Client: The target is an archaeal alanyl-tRNA synthetase domain protein: MDVAYPDEMSARAHTALHVVKGAAVRVLGEGARWTAGTFVEGGHGRLTLKFERKPTPDEISRIEEEANRCVERDLRIEVLELERGEAESTFGDLMYDLFPVPADVMILRVVLIRDVDGSIWNVNACNKSHVESTGRVGRITLGDARFRPSRSTLEIPFDVSTTP

The starting minibinder, 90 residues long, is: QKRIDAEEFDKEVEAKKADYFKNHGGSEISELQELFREAFDNGDYPYAFIVVQHLFDRSGDEDEEYERLFQKLTDKLKELNPDILWYFNQ

Predicted starting complex, target first:
């Protein structure tokens, strides 16, 4: 029986957020490192980043290409539960997004993806479900990116394939 | 200052999301704008959040109405509990 459970598709899309984030920073540089929002519904997602301009079509194509190379490398996804001070000592502010973690959150769930050379592809505090490796995400297709000048935000919609 | 529990807000959004898209996934933009207005005016901010995210998928770079609705909601959420915005980065 060929059944796609909503939780699995959602986990693939949530994992894709981390994959696309790492790809976006690699292509656009450190200026794109701050996540300003996310949304996932089924296999559809959207990553919102603080950024100062709309990327060129070539840059969007390169982000998609880099994201799918991450999938092809089938990188392990580690989920760590760390006390906040320990997480900050280990990762600094690399694991944070634009909005501060509420003062009463003392245990962070940290999602970590290392590239083949041991460098960090992405690290983020995140409490959503994820698949166990980037290969399980499947092929990622980026939609038309949008730039919102009033907020200085770049919005990158994407879809994960119906099958990994 | 009255607070809304940010974690409960996130859970309510997640609980409503699937049914919303089942019922309104094909709805016209004008209907979605009306749904947003009704939800916002009634204080149903988790529903309003889902609607404005749906409107994003129908918007382009220069969609001033989407920008206005998104800003209206985020301003309201910041007033009620800015921690809500952190939960949406998950």
């Amino acid at each position: 029986m060929d059944v796609a459970y909503p939780d699995e598709m959602s986990a693939r899309a949530h994992t894709a957020l981390h994959v696309v984030k790492g790809a976006a920073v690699r292509v656009l540089g450190e200026g794109a490192r701050w996540t300003a929002g996310t949304f996932v519904e089924g296999g559809h997602g959207r990553l919102t980043l603080k950024f100062e301009r709309k990327p060129t079509p070539d840059e969007i194509s390169r982000i998609e290409e880099e994201a799918n190379r991450c999938v092809e490398r089938d990188l392990r996804i580690e989920v760590l539960e760390l006390e906040r001070g320990e997480a900050e000592s280990t990762f600094g502010d690399l694991m944070y997004d634009l909005f501060p973690v509420p003062a009463d959150v003392m245990i962070l769930r940290v999602v970590l993806i290392r590239d083949v050379d041991g460098s960090i592809w992405n690290v983020n505090a995140c409490n959503k479900s994820h698949v166990e490796s980037t290969g399980r995400v499947g092929r990622i297709t980026l939609g038309d990116a949008r730039f919102r000048p009033s907020r200085s935000t770049l919005e990158i919609p994407f879809d994960v394939s119906t099958t990994p | 200052q009255k607070r809304i529990d940010a974690e409960e807000f996130d859970k309510e959004v997640e609980a409503k999301k699937a049914d919303y898209f089942k019922n309104h996934g094909g709805s016209e933009i004008s209907e979605l704008q009306e749904l947003f207005r009704e939800a916002f005016d009634n204080g149903d901010y988790p529903y309003a959040f889902i609607v404005v995210q749906h409107l994003f998928d129908r918007s382009g770079d220069e969609d001033e109405e989407y920008e206005r609705l998104f800003q209206k909601l985020t301003d309201k959420l910041k007033e009620l509990n800015p921690d809500i915005l952190w939960y949406f980065n998950q």

Where do they meet?

Consultant: The interfaces are computer models, and every binding effect is predicted from them, not measured. Binder helices 1 and 3 cover target strands bearing Phe39 and Arg46. Helix 3, the following loop and helix 4 meet the target's basic Lys54, Arg146, Arg148 and Arg151, while helix 5 rests against its Phe99–Pro102 loop.

Client: True or false: valine in place of the binder's Ile4, with glutamate in place of Asp61, would favor binding.

Consultant: True, as predicted, and this becomes the running best. Position 4 makes no lasting contact. Loop residue Glu61 keeps the salt bridge to target Lys54 and adds packing against Arg146. Its extra reach may help, though neither swap is tested alone.

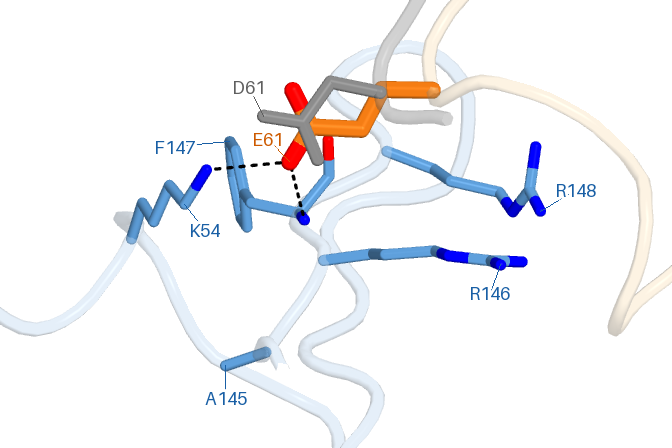
Glutamate in place of Asp61 near target Lys54 and Arg146, with the old side chain gray, the new orange and target residues blue. Dashes in these pictures mark polar contacts in a single prediction; the description keeps to bonds found in a majority of the models.

Client: Tell me what tyrosines in place of Gln53 and Glu61 do to affinity.

Consultant: They lower predicted affinity. In helix 3, Tyr53 still meets target Phe39 but lacks glutamine's side-chain hydrogen bond to Arg46. Uncharged Tyr61 loses the bridge to target Lys54, and neighboring loop hydrogen bonds disappear.

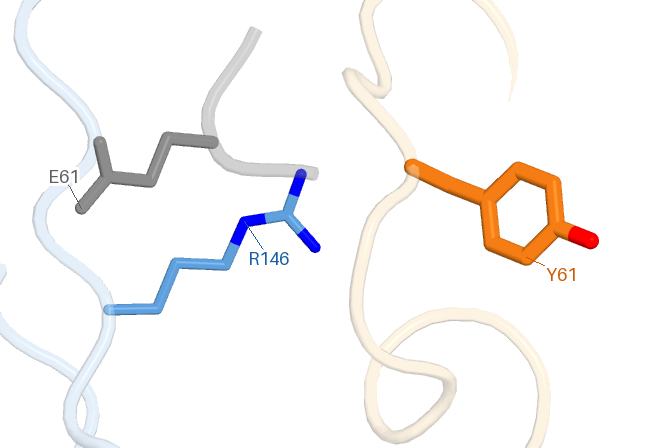
Tyrosine in place of Glu61 near target Arg146, with the old binder overlaid on the new pose.

Client: Are tryptophan in place of Glu67 and leucine in place of Phe88 favorable?

Consultant: Yes, strongly so in the model, and both carry forward. In helix 4, Trp67 trades salt bridges for packing against target Arg148 and Arg151, as aromatic rings can. In helix 5, Leu88 only grazes target Thr38, whose hydrogen bond passes to binder Asn89's backbone. Either swap could be responsible.

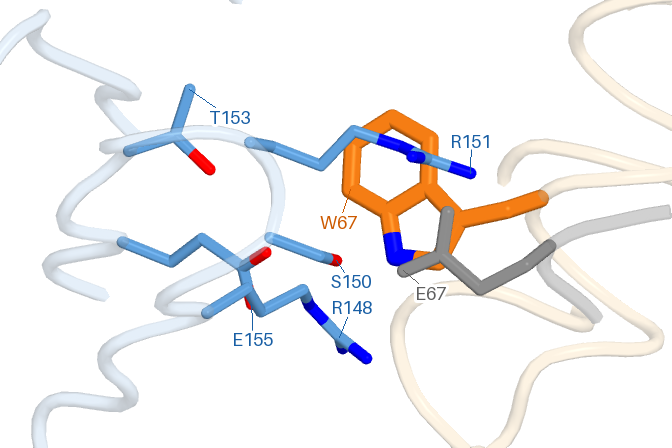
Tryptophan in place of Glu67 beside target Arg148 and Arg151.

Client: True or false: phenylalanine in place of Tyr20 and glutamate in place of Trp67 would improve on the running best.

Consultant: False; predicted binding is about the same, so neither stays. Position 20, in helix 1, has no stable target partner. Glu67 bridges to target Arg148, while binder Phe70 regains Arg151. Charge pairing apparently can substitute for aromatic packing here.

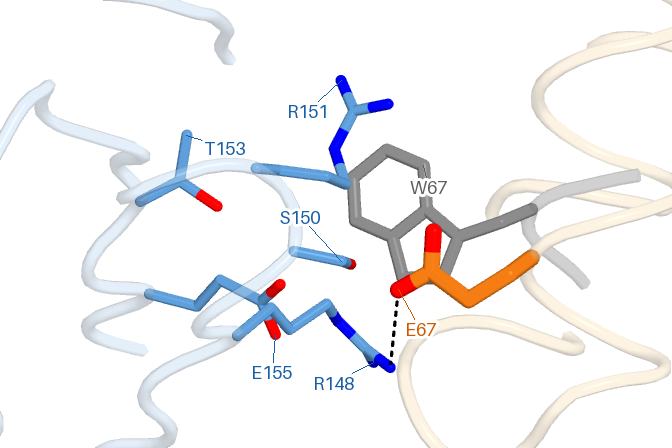
Glutamate in place of Trp67 beside target Arg148 and Arg151.

Client: What do proline in place of Asp57 and arginine in place of Glu61 do to affinity?

Consultant: They lower it sharply in the prediction. Salt bridges to target Arg46, Arg146 and Lys54 vanish, and the binder shifts. Proline probably distorts helix 3, while arginine brings positive charge to an already positive surface.

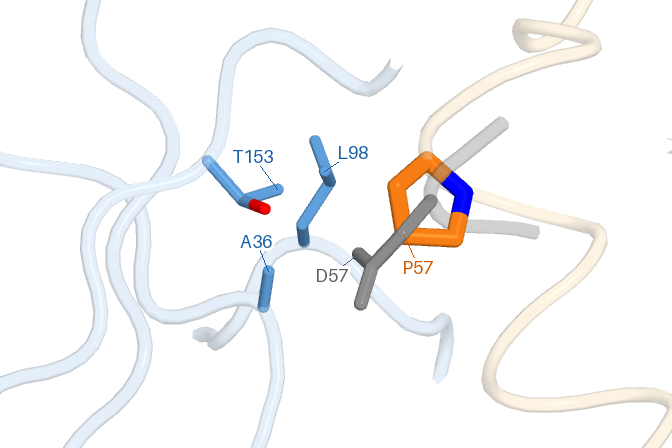
Proline in place of Asp57 near target Ala36 and Leu98, with the old binder overlaid on the new pose.

Client: Is it favorable to put tyrosines in place of Phe49 and Phe70, isoleucine in place of Leu55 and glutamate in place of Trp67?

Consultant: No, it is predicted to be unfavorable. Glu67 and Tyr70 both engage target Arg151, and position 55 stays off the interface. But Tyr49, in helix 3, loses target Phe39, as does binder Lys17, and the binder moves. Poorer packing there may outweigh the gains.

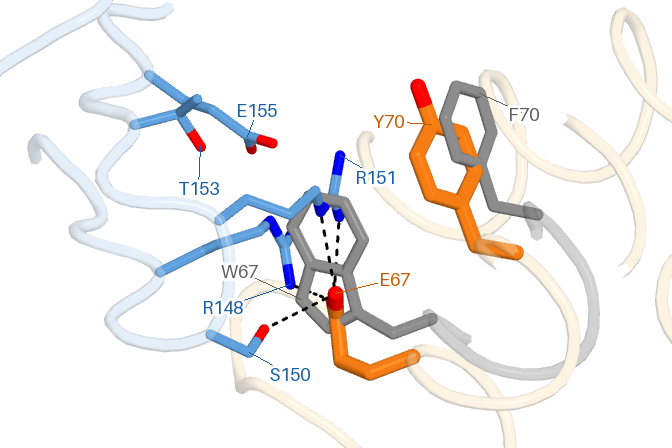
Glutamate in place of Trp67 and tyrosine in place of Phe70 near target Arg148 and Arg151.

Client: True or false: alanine in place of Lys17 and histidine in place of Leu85 would favor binding.

Consultant: False; modelled binding hardly changes, and the running best stands. In helix 1, Ala17 gives up target Phe39 and a hydrogen bond to Val40, suggesting those contacts are dispensable. In helix 5, His85 lies against target Phe99 as leucine does.

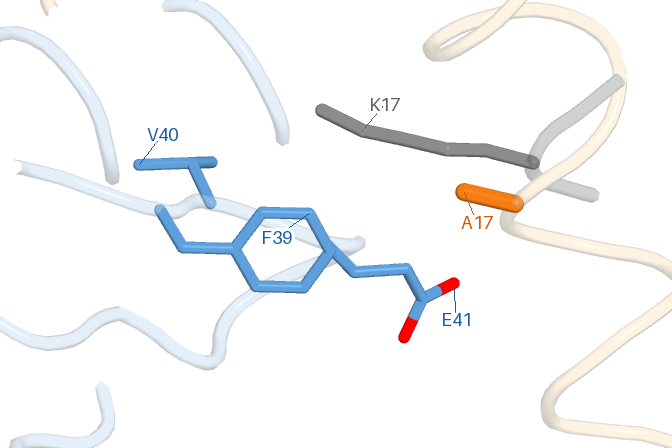
Alanine in place of Lys17 near target Phe39, Val40 and Glu41.

Client: Tell me what glutamine in place of Ser59 and aspartate in place of Tyr87 do to affinity.

Consultant: Predicted affinity falls steeply. Beforehand, loop residue Ser59 hydrogen-bonds to target Arg146 and Arg148, and Tyr87, in helix 5, brushes target Pro102. The variant cannot be placed reliably, so its contacts offer no explanation.

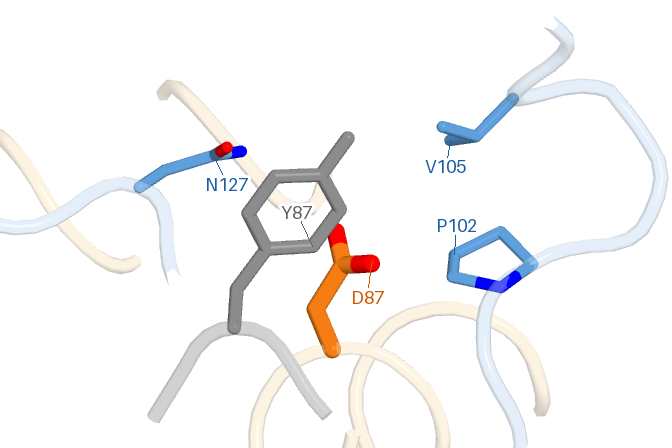
Aspartate in place of Tyr87 near target Pro102, Val105 and Asn127, with the variant overlaid on the earlier pose.

Client: Are aspartates in place of Glu14 and Trp67, glutamine in place of Ser59 and leucine in place of Asn89 favorable?

Consultant: No, the computed effect is unfavorable. The shorter Asp14, in helix 1, loses a salt bridge to target Lys128. Positions 59 and 67 both release target Arg148, although Asp67 bridges to Arg151. Leu89 preserves packing against target Gly37 and Phe99, so the cost may lie with the other swaps.

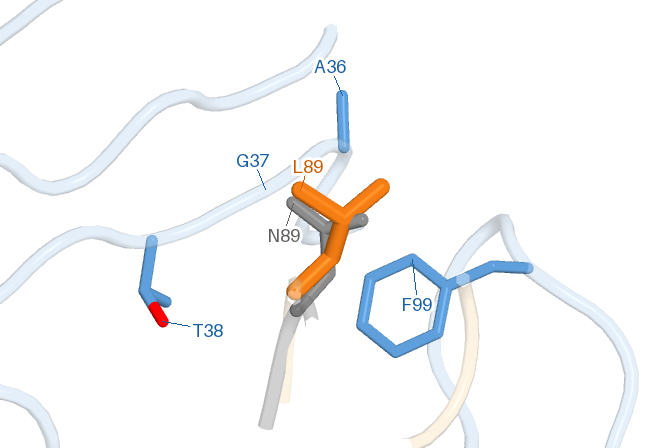
Leucine in place of Asn89 beside target Gly37, Thr38 and Phe99.

Client: True or false: tyrosines in place of Gln53 and Gly60 would favor binding.

Consultant: False; they are expected to disfavor it. Tyr53 again replaces a hydrogen bond to target Arg46 with packing. Tyr60 keeps its backbone bond to target Arg148, but the loop may miss glycine's flexibility.

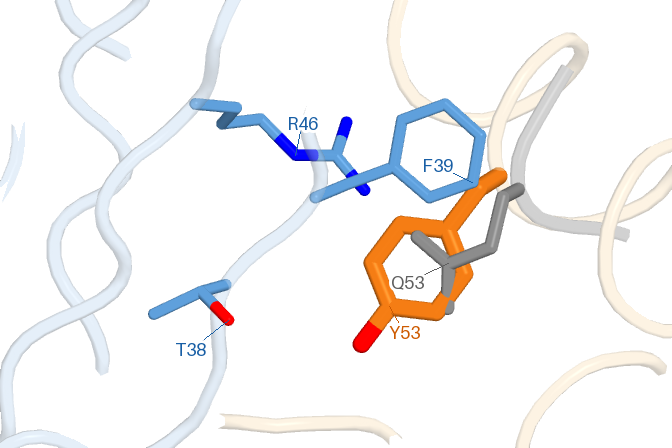
Tyrosine in place of Gln53 beside target Phe39 and Arg46.

Client: What happens to affinity with phenylalanine in place of Tyr20, histidine in place of Phe49, leucine in place of Tyr66 and glutamate in place of Trp67?

Consultant: Predicted affinity rises, making this the running best. Glu67 hydrogen-bonds to target Ser150 and bridges to Arg151. The swaps at 20 and 67 are neutral as a pair in an earlier step, which points to His49, Leu66 or the combination. Those two only skim target Phe39 and Arg148, respectively, so their effect may be indirect.

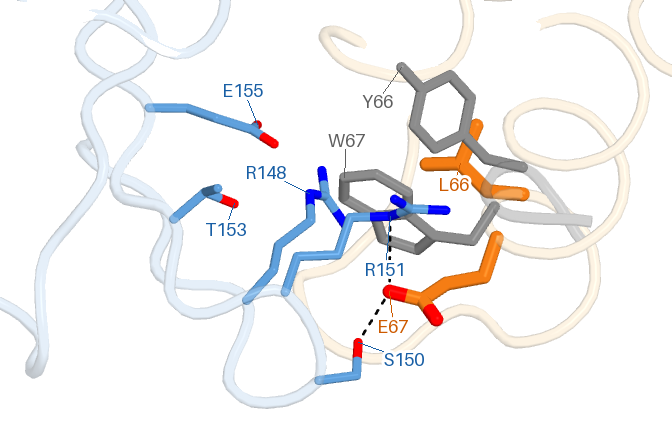
Glutamate in place of Trp67 and leucine in place of Tyr66 near target Arg148, Ser150 and Arg151.

Client: Could you say whether serine in place of Gln53 and proline in place of Leu85 are favorable?

Consultant: No, highly unfavorable in the model. Ser53 seems too short for the side-chain bond to target Arg46. Pro85 leaves target Phe99, and binder Trp86 loses Phe99 and Pro100, perhaps because proline disturbs helix 5.

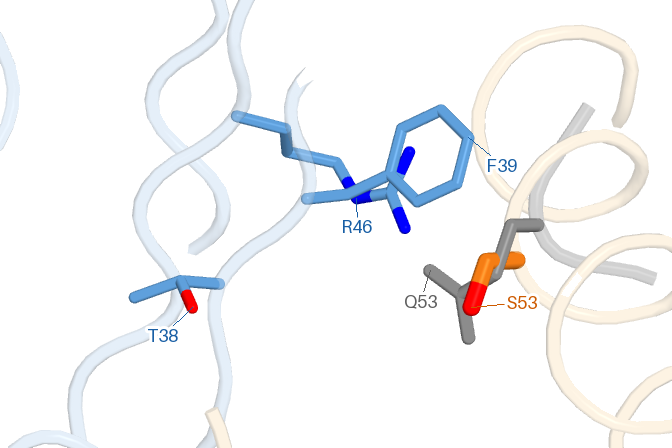
Serine in place of Gln53 beside target Phe39 and Arg46.

Client: True or false: leucine in place of Gln53, tyrosine in place of Asp57, isoleucine in place of Asp83 and threonine in place of Gln90 would favor binding.

Consultant: False; predicted binding is far weaker. Leu53's side chain cannot hydrogen-bond to target Arg46, and Tyr57 forfeits the bridges to Arg46 and Arg146. Terminal Thr90 loses packing along target Cys126–Lys128. Ile83 removes a negative charge near target Asp104, but any relief appears outweighed.

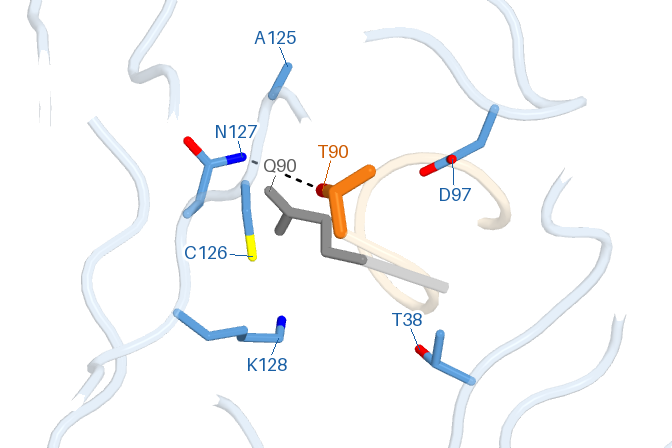
Threonine in place of Gln90 near target Cys126, Asn127 and Lys128.

Client: Tell me what isoleucines in place of Val4 and Leu55, glutamate in place of Asp41 and arginine in place of Lys72 do to affinity.

Consultant: They leave computed affinity essentially unchanged and are not kept. All are conservative swaps at binder positions with no persistent target contact before or after.

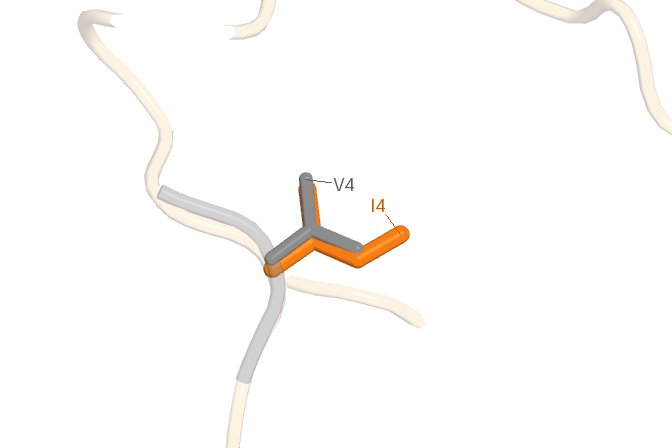
Isoleucine in place of Val4, with no target residue close enough to draw.

Client: Are phenylalanine in place of Lys17 and glutamine in place of Trp86 favorable?

Consultant: No, the prediction is very unfavorable. Trp86 spans the target's Phe99–Pro102 loop, which the smaller, polar glutamine scarcely reaches. Phe17 keeps target Phe39 but drops the bond to Val40, and binder Phe21 loses Phe39. Since position 17 tolerates alanine, the missing tryptophan is the likelier cause, though unproven.

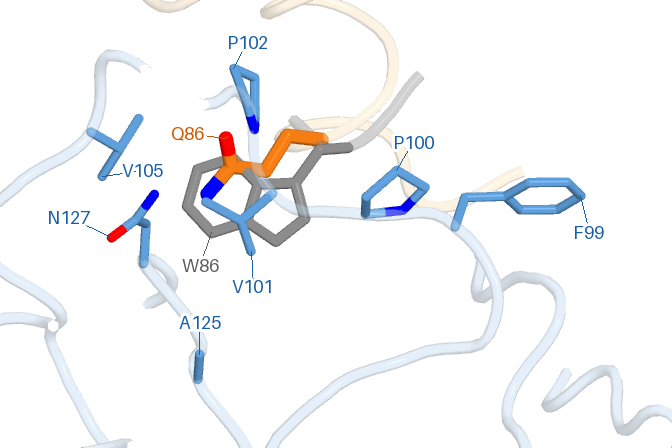
Glutamine in place of Trp86 beside target Phe99 through Pro102.

Client: True or false: alanine in place of Phe56 and tyrosine in place of Trp86 would favor binding.

Consultant: False; expected binding is about level, so the running best stays. Tyr86 still covers target Pro100 through Pro102, suggesting a smaller ring suffices. In helix 3, Ala56 loses packing against target Arg148 but retains backbone bonds to Arg146 and Arg148.

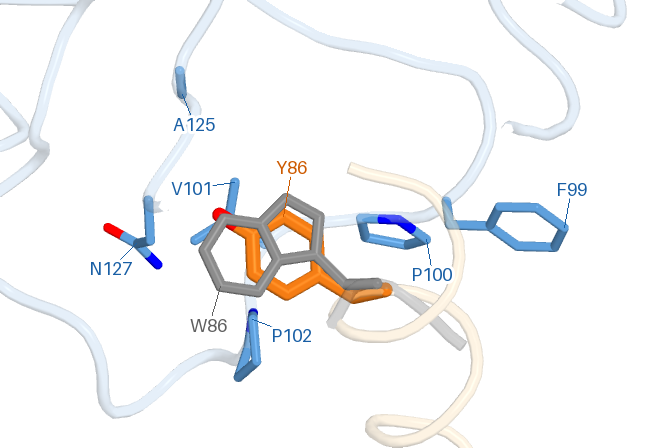
Tyrosine in place of Trp86 beside target Phe99 through Pro102.

Client: What do histidine in place of Gln53 and leucine in place of Phe56 do to affinity?

Consultant: They greatly lower modelled affinity. His53 loses target Phe39 and the hydrogen bonds to Arg46, while Leu56 holds target Arg146 but loses Arg148. Tolerance of alanine at 56 casts suspicion on His53, although leucine may contribute.

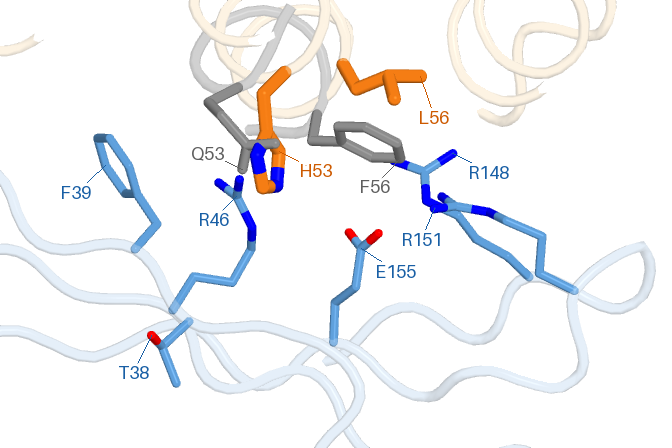
Histidine in place of Gln53 and leucine in place of Phe56 near target Phe39, Arg46 and Arg148.

Client: Which design comes out best overall?

Consultant: The one carrying Val4, Phe20, His49, Glu61, Leu66 and Leu88, with Glu67 restored. Its interface is confidently modelled, and its predicted binding is far better than the start's. Its sequence is: QKRVDAEEFDKEVEAKKADFFKNHGGSEISELQELFREAFDNGDYPYAHIVVQHLFDRSGEEDEELERLFQKLTDKLKELNPDILWYLNQ

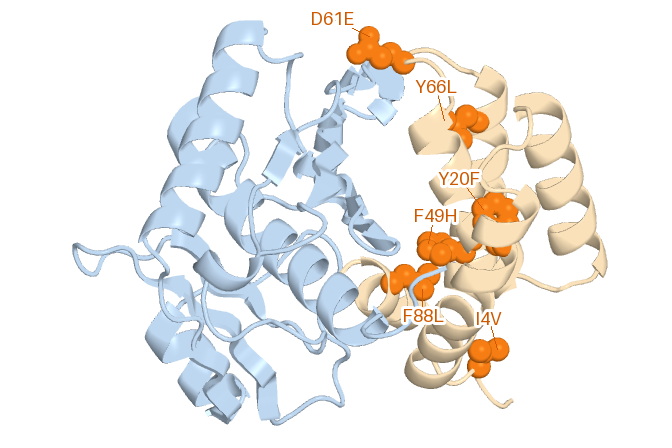
The final complex, with the target pale blue, the binder pale orange and side chains that differ from the start as orange spheres.

Client: What does this target want from a binder?

Consultant: The predictions favor acidic residues facing its basic patch: binder Asp57 against target Arg46 and Arg146, and binder Glu61 against target Lys54. Position 67 accepts glutamate or tryptophan beside target Arg151. They also favor glutamine at 53, which both packs against target Phe39 and hydrogen-bonds to Arg46, and an aromatic ring at 86 over the target's nonpolar loop. Alanine is tolerated at 17 and 56.

They argue against replacing Gln53, removing the charges at 57 and 61, enlarging Ser59 or Gly60, and putting proline in the contacting helices. Every step combines swaps, so these preferences for individual positions remain inferences.